The surface we are looking at belongs to an archaeal DUF1844 domain-containing protein. It is mostly helical, mixing exposed tyrosine, methionine, valine and proline with charged side chains, many of them acidic. The binder covering it is an antibody Fv.

Here is the target: MEDILKDDHFKLLAFLITSARGCVDEPPLYGPLRLVDAASRLIEIMRKEGKVNEQIIKLQKMIKEKMDLVMYDEEMFIEFLDELSKELAKILKSE

And here is our starting design: VH: QVQLQQSGPRLVRPSQTLSLTCAISGDSSPPSRFAWSWIRQSPSRGLEWLGRTYAIARRSNDYAVSVKSRITVNPDTSRNQFTLQLNSVTPEDTALYYCARIDLFQPEDPIEYWGQGTLVTVSS VL: QSALTQPASVSGSPGQSITISCTGTSSDILRRSPVTWYQQHPDKAPKVLLYYDDVRASGVSSRFSGSKSGNTASLTISGLQAEDQADYHCSSKLNRKISVFGGGTKLTVL

This is the structural model for those sequences.
């Protein structure tokens, strides 16, 4: 029972639930911020399980480098979200 | 260990601005994980929440109705600090002032840490 | 003027149980928002005891329990001990954004 509380999937589950409730009252851009943070945490779990490729690792790198823009320049943070979305679109179209 | 260290004047004259600073040490977490509040305490009014701020480029603050026309709370993430400014003070603003940090990654936004308290007297 | 009302004082003897109430005054604040309870010893900052009405904070003894019915919340302390002598504050939020505190209750342990 307590070993589940230490599991990385449970920790991500807890983060998602807490973030969903928190975003109701937090600044609006913290919603996207929590979602990209969760995406990075998910990619880290996928990496430990060997379920990533170079394109997915690039997504995580982009998030880690730019998610903090929300604190300094909201317009650049929104541009980062657009860049991230474009990169995902490229991954989905490969094949 | 996380510590919130308060600084600022202990005596302020009526009509002036009360300014307090809260410095955070012992934590390398990203500032966007937290919110920050000021709370004051007096014998006549007990504990009184004053306001809350976040680490965001454009401020999105909530303030208590009783002070909202006079208060500003600002983060200074580059210095790992946040501040309170309360304008046009009167003797009724005499109180013990606390800064506090809220962990947004915990359920129900619990207040993790409180500063040591700064007793501010507003008097001629 | 607070949206939450607490008794000014309560007392009890070691080993007994006591209950401290917190009631919304002219609003439905506690019907709509959870209560948080703080303990404050002299010359110290408040420390959270319970949040979400009845969830104990880390390291808080099971002697502390909470309940809420309608617009009234209660903190119950069982097996009173000398160190429980302190001020107790309830808190909640108006419209999920504006925190408010009750007036506080001084607990005396005889």
């Amino acid at each position: 029972m307590e070993d589940i509380l230490k599991d990385d999937h449970f920790k991500l589950l807890a983060f998602l639930i807490t973030s969903a409730r928190g975003c109701v009252d937090e600044p609006p851009l913290y919603g996207p911020l929590r979602l990209v943070d969760a995406a990075s945490r998910l990619i880290e779990i996928m990496r430990k399980e060997g379920k990533v490729n170079e394109q997915i690792i690039k997504l995580q790198k982009m998030i880690k480098e730019k998610m903090d823009l929300v604190m300094y320049d909201e317009e650049m943070f929104i541009e980062f979200l657009d860049e991230l979305s474009k990169e995902l679109a490229k991954i989905l179209k490969s094949e | 260990q996380v510590q919130l260290q308060q600084s600022g004047p202990r005596l302020v004259r009526p009509s002036q601005t009360l300014s307090l600073t809260c410095a955070i040490s012992g934590d390398s977490s990203p500032p966007s994980r937290f919110a920050w509040s000021w709370i004051r305490q007096s014998p006549s009014r007990g504990l009184e929440w004053l306001g809350r701020t976040y680490a965001i480029a454009r401020r999105s603050n909530d303030y208590a109705v009783s002070v909202k026309s006079r208060i500003t709370v600002n983060p200074d993430t580059s210095r790992n600090q946040f501040t309170l400014q309360l304008n046009s003070v009167t003797p009724e603003d005499t109180a013990l002032y606390y800064c506090a940090r809220i962990d947004l990654f915990q359920p129900e936004d619990p207040i993790e840490y409180w500063g040591q308290g700064t007793l501010v007297t507003v008097s001629s | 003027q607070s949206a939450l009302t607490q008794p000014a004082s309560v007392s009890g003897s070691p080993g007994q149980s006591i209950t401290i109430s917190c009631t919304g005054t002219s609003s439905d604040i506690l019907r709509r928002s959870p209560v948080t309870w703080y303990q404050q010893h002299p010359d110290k900052a408040p420390k959270v005891l319970l949040y979400y009405d009845d969830v104990r904070a880390s390291g808080v003894s099971s002697r502390f329990s909470g309940s809420k019915s309608g617009n009234t919340a209660s903190l119950t302390i069982s097996g009173l001990q000398a160190e429980d002598q302190a001020d107790y504050h309830c808190s909640s939020k108006l419209n999920r954004k504006i925190s408010v505190f009750g007036g506080g209750t001084k607990l005396t342990v005889l």

Every structure and outcome you will meet is a prediction, with no measured affinity behind it. Binder residues carry VH or VL and are numbered sequentially along each chain; all others are the target's.

At the outset, CDR-H2 lies across Pro27, Tyr30 and the stretch from Val70 to Glu74. CDR-H1 meets Met71, CDR-H3 reaches Phe15, Tyr30 and Arg34, and CDR-L3 engages Asp25. We compare each candidate with the parent sequence, meaning the best design so far.

## VH 30 and 59

We change VH Pro30 to Lys and VH Arg59 to Ala. Neither original residue touches the target consistently. Predicted affinity rises, and both replacements enter the parent sequence. The lysine forms a salt bridge with Asp68, while the alanine makes no lasting contact. Charge pairing is a plausible explanation, though we cannot separate the two replacements.

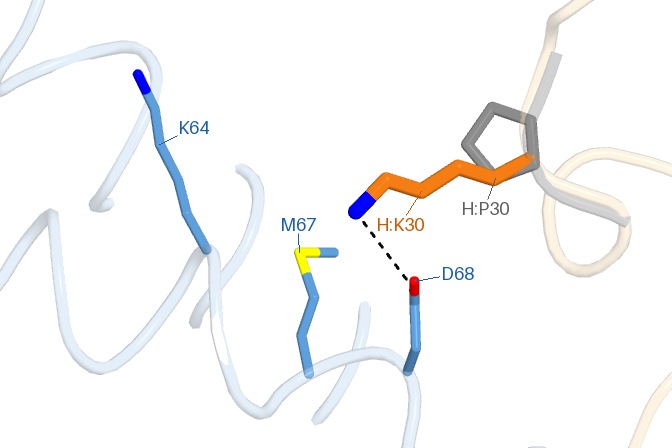
VH Pro30 to Lys near Lys64, Met67 and Asp68, with the old side chain gray, the new one orange and the target's residues blue. In every panel, a dashed line is a polar contact in that particular model; the description keeps to bonds found in a majority of the models.

## VH 56 and 104

Next come VH Ile56 to Trp and VH Leu104 to Phe. The isoleucine nestles among Pro27, Tyr30 and Val70; the leucine lies against Glu26 and Tyr30. This candidate ranks far worse. No reliable bound arrangement emerges, so crowding around Tyr30 is only a guess.

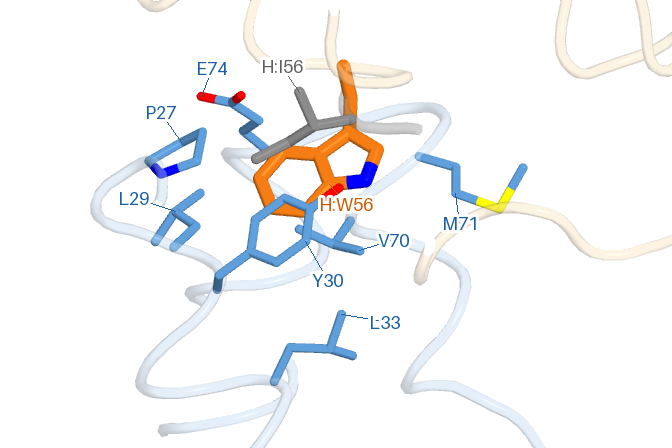
VH Ile56 to Trp, with Pro27, Tyr30 and Val70.

## VH 30 and 57

Take VH Lys30 to Ser with VH Ala57 to Pro. The lysine pairs with Asp68, and the alanine's backbone hydrogen-bonds to those of Val70 and Met71. Computed binding goes down. Serine hydrogen-bonds to Asp68 without the charge, and proline, lacking an amide hydrogen, simply rests on Met71 and Tyr72. Either loss could matter.

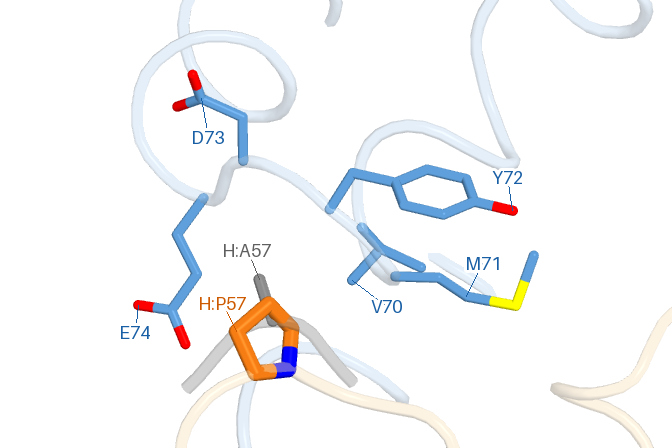
VH Ala57 to Pro beside Val70 through Glu74.

## VH 104

What about VH Leu104 to Arg, where leucine touches Glu26 and Tyr30? The modelled interaction gets weaker. Arginine gains a salt bridge to Glu26 and a backbone hydrogen bond to Arg34, but leaves Tyr30 and brings positive charge near Arg34. Those costs apparently outweigh the gains.

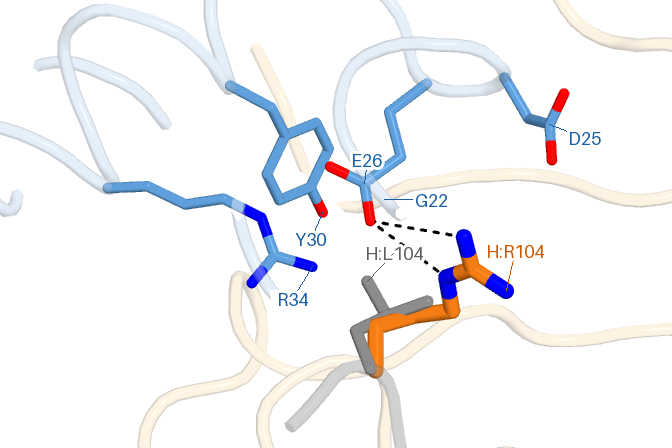
VH Leu104 to Arg among Glu26, Tyr30 and Arg34.

## VH 57

VH Ala57 to Trp enlarges a residue that bonds to the target's backbone and touches Tyr72 and Asp73. Predicted affinity holds about level, and the parent sequence stays. Tryptophan keeps the Val70 backbone bond and the Tyr72 contact, suggesting that the main chain matters more here than side-chain size.

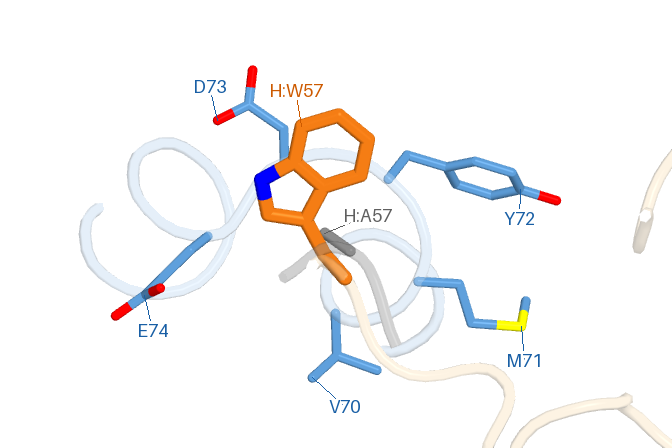
VH Ala57 to Trp near Val70, Tyr72 and Asp73.

## VH 56 and 106

Now we combine VH Ile56 to Met with VH Gln106 to Leu. The isoleucine contacts Pro27, Tyr30 and Val70, while the glutamine grazes Thr18. Computed binding goes down sharply. Methionine keeps those partners and adds Leu29 and Glu74; leucine finds no stable contact. Perhaps branched isoleucine fits better, but the contacts do not explain so large a drop.

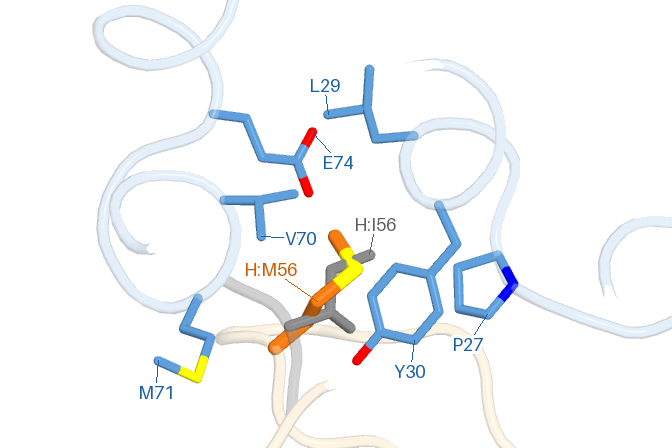
VH Ile56 to Met, with Pro27, Leu29, Tyr30 and Val70.

## VH 58

VH Arg58 to Asn alters a residue salt-bridged to Glu74. The predicted effect is positive, and we carry it forward. Asparagine hydrogen-bonds to Glu74, while VH Ala59 settles onto Pro27 and VH Leu104 gains a backbone bond to Arg34. The shorter side chain may let the loops seat more comfortably.

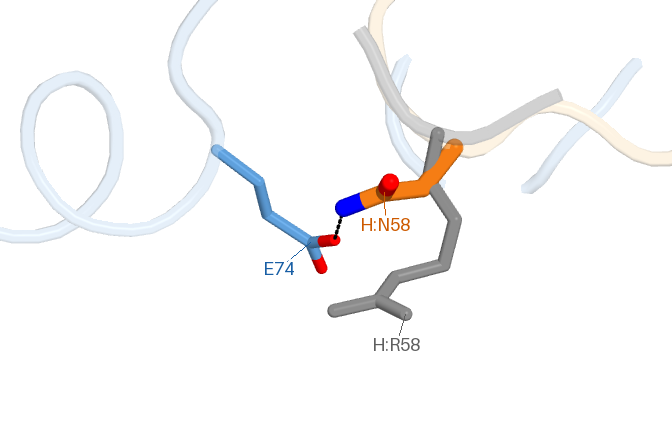
VH Arg58 to Asn beside Glu74.

## VH 32

Consider VH Ser32 to Trp. The serine touches Met71 and makes a backbone hydrogen bond to Tyr30. The modelled interaction gets stronger, giving us a new parent sequence. Tryptophan retains that bond, spreads over Leu33, Met67, Val70 and Met71, and hydrogen-bonds to Asp68. Its ring probably buries a hydrophobic patch that serine leaves mostly uncovered.

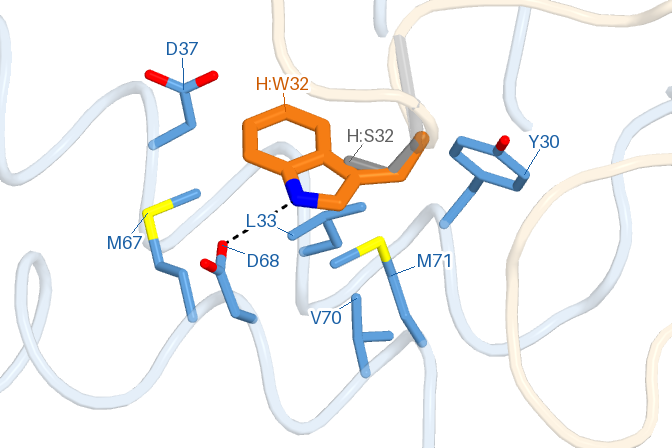
VH Ser32 to Trp amid Leu33, Met67, Asp68, Val70 and Met71.

## VH 60 and 104

This candidate pairs VH Ser60 to Pro with VH Leu104 to Lys. The serine brushes Pro27; the leucine rests on Tyr30, with a backbone bond to Arg34. Predicted affinity falls. Proline makes no sustained contact, and lysine, like arginine, gives up Tyr30 while pairing with Glu26. That trade may be responsible, though proline could contribute.

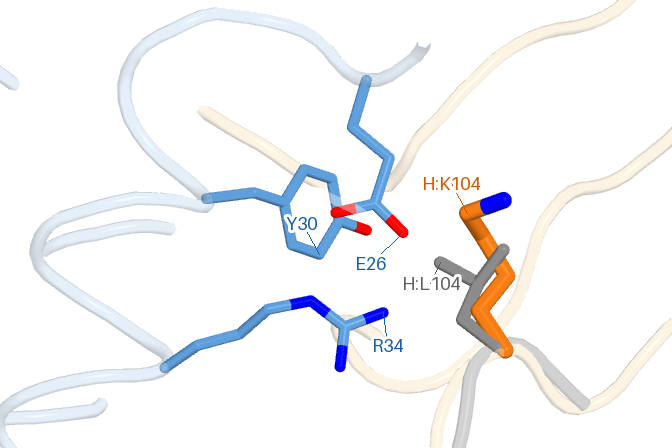
VH Leu104 to Lys, with Glu26, Tyr30 and Arg34.

## VH 55

With VH Ala55 to Leu, we enlarge a residue that only skims Tyr30 and Met71. The candidate ranks worse. Leucine touches them just as lightly, so the contacts offer no explanation.

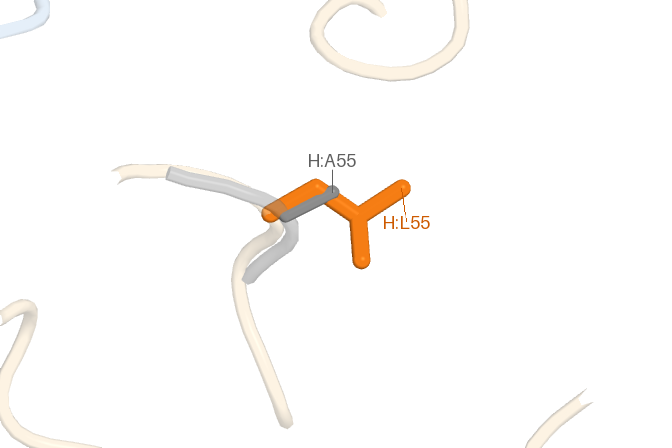
VH Ala55 to Leu, with no target residue near enough to show.

## VH 60

VH Ser60 to Arg changes a residue in glancing contact with Pro27. Computed binding is essentially unchanged, and we keep serine. Arginine also merely grazes Pro27, apparently finding no partner for its charge.

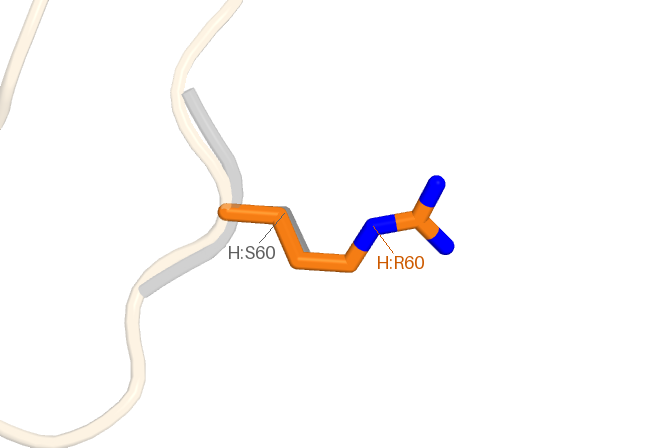
VH Ser60 to Arg, with no target residue in drawing range.

## VH 104

We turn to VH Leu104 to Trp, where leucine has its Tyr30 contact and Arg34 backbone bond. The predicted effect is strongly negative. Tryptophan loses both and only brushes Glu26 and Arg34. It is probably too bulky to sit where leucine does.

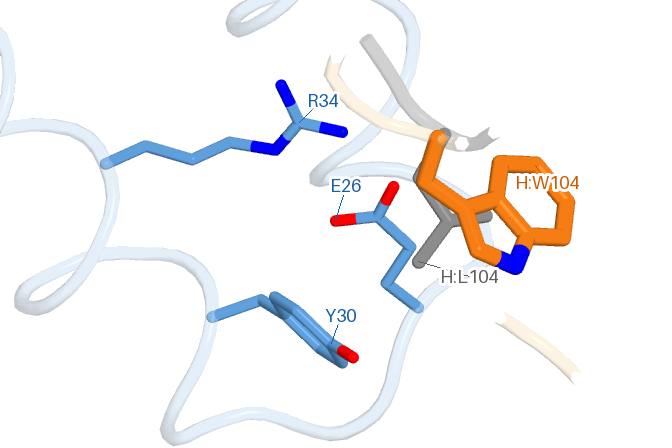
VH Leu104 to Trp near Glu26, Tyr30 and Arg34.

## VL 97

VL Lys97 to Phe replaces a residue hydrogen-bonded to the backbone of Asp25. The ranking hardly moves, so lysine stays. Phenylalanine leans against Asp25 instead, perhaps an even exchange.

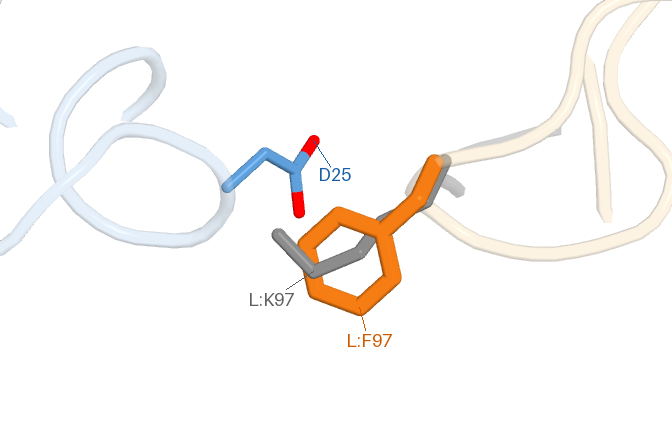
VL Lys97 to Phe beside Asp25.

## VH 54

VH Tyr54 to Trp swaps the ring lying on Pro27 and Tyr30. The predicted effect is neutral, and tyrosine remains. Tryptophan keeps both partners and adds Glu26, so either aromatic seems adequate.

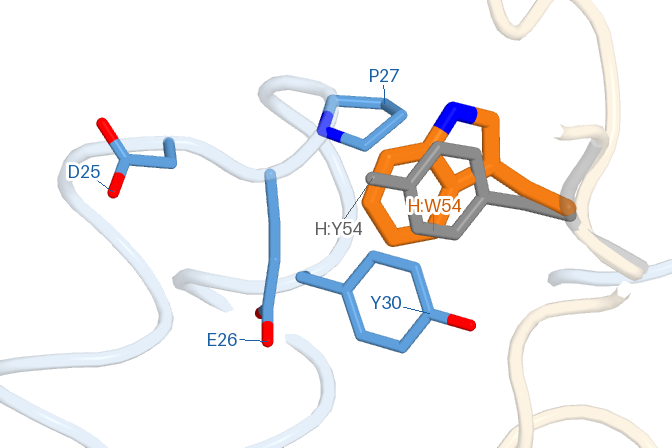
VH Tyr54 to Trp, with Glu26, Pro27 and Tyr30.

## VH 34

In VH Phe34 to Arg, the original ring scarcely reaches Tyr30. The modelled interaction gets weaker. Arginine is similarly aloof, and although the light chain gains contacts with Val24 and Asp25, VH Arg33 now approaches Arg41. Repulsion or altered loop support might be the cause.

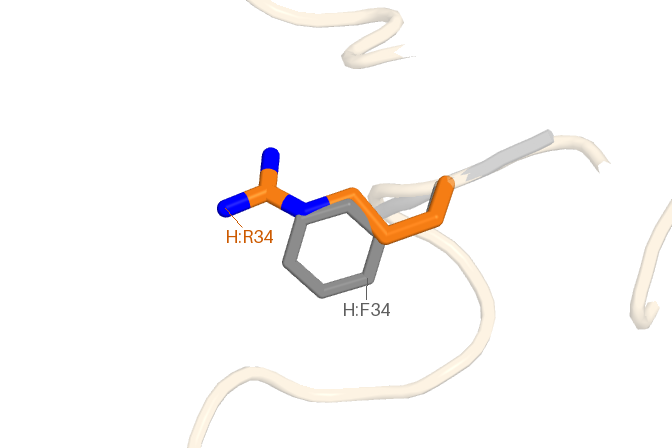
VH Phe34 to Arg, with no target residue close enough to appear.

## VH 31 and 60

Here we make VH Pro31 to Leu and VH Ser60 to Trp. The proline sits against Met71, and the serine skims Pro27. Computed binding goes down. Tryptophan covers Pro27 and Pro28, but leucine hardly reaches Met71, VH Ile56 loses Val70, and VH Ala59 loses Pro27. The new packing may come at the expense of the existing fit.

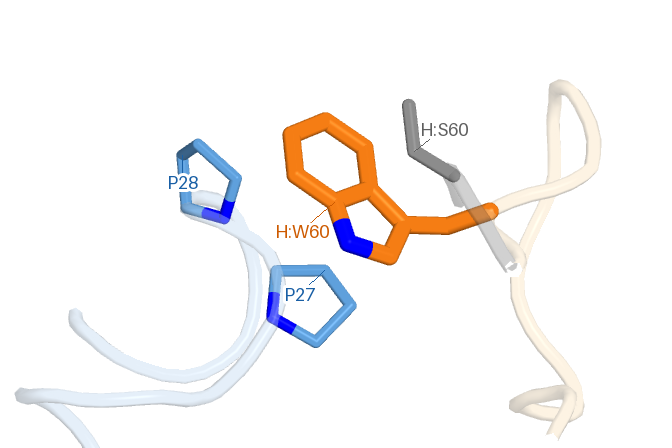
VH Ser60 to Trp beside Pro27 and Pro28.

## VH 107

VH Pro107 to Trp starts from a faint contact with Thr18. Predicted affinity stays about the same, and the parent sequence stands. Tryptophan lies along Lys11, Ala14, Phe15 and Thr18; why that brings no gain is unclear from the contacts.

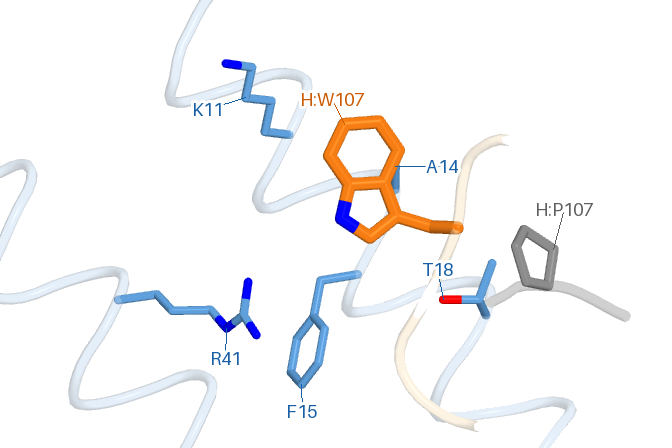
VH Pro107 to Trp near Lys11, Ala14, Phe15 and Thr18, with the old binder overlaid on the new pose.

## VH 104

VH Leu104 to Asp puts an acid where leucine meets Tyr30 and Arg34. Predicted affinity falls steeply. Aspartate holds no persistent contact, and VH Phe105 loses Arg34. Lost hydrophobic packing, possibly compounded by repulsion from Glu26, is the likely reason.

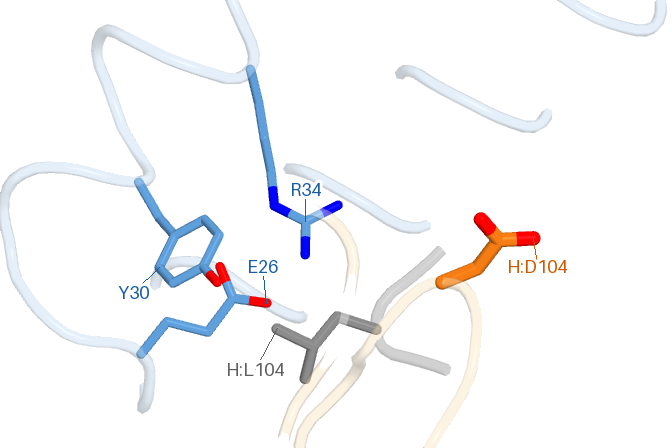
VH Leu104 to Asp, with Glu26, Tyr30 and Arg34.

## What the target asks of a binder

Our best design carries VH Pro30 to Lys, VH Ser32 to Trp, VH Arg58 to Asn and VH Arg59 to Ala. It ranks far better than the start, with a confidently predicted interface.

Its sequence is: VH: QVQLQQSGPRLVRPSQTLSLTCAISGDSSKPWRFAWSWIRQSPSRGLEWLGRTYAIANASNDYAVSVKSRITVNPDTSRNQFTLQLNSVTPEDTALYYCARIDLFQPEDPIEYWGQGTLVTVSS VL: QSALTQPASVSGSPGQSITISCTGTSSDILRRSPVTWYQQHPDKAPKVLLYYDDVRASGVSSRFSGSKSGNTASLTISGLQAEDQADYHCSSKLNRKISVFGGGTKLTVL

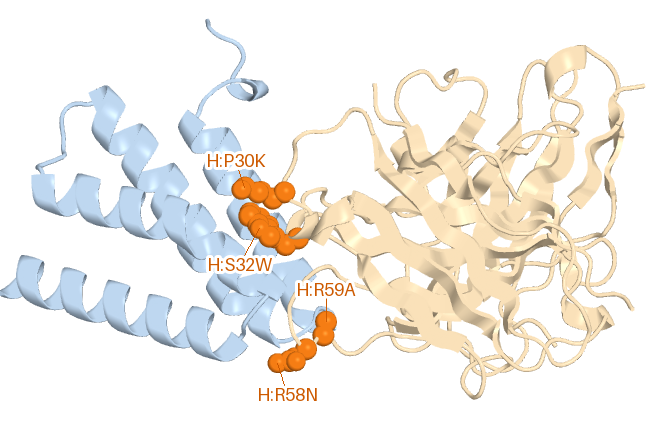
The whole final complex, target pale blue and binder pale orange, with side chains that differ from the start as orange spheres.

The predictions favor a closely fitted hydrophobic center around Tyr30, Val70 and Met71. That means a large aromatic at VH 32, tyrosine or tryptophan at VH 54, and leucine at VH 104. They also favor keeping VH Pro31 and VH Ile56, though these change only in paired replacements. Around that center, they favor a short polar residue at VH 58 facing Glu74, a backbone at VH 57 free to bond with Val70, and probably a positive charge at VH 30 facing Asp68.

They argue against charge or extra bulk at VH 104, leucine at VH 55, arginine at VH 34 and, less certainly, proline at VH 57. Above all, avoid buying a new salt bridge or more surface by giving up the packing on Tyr30.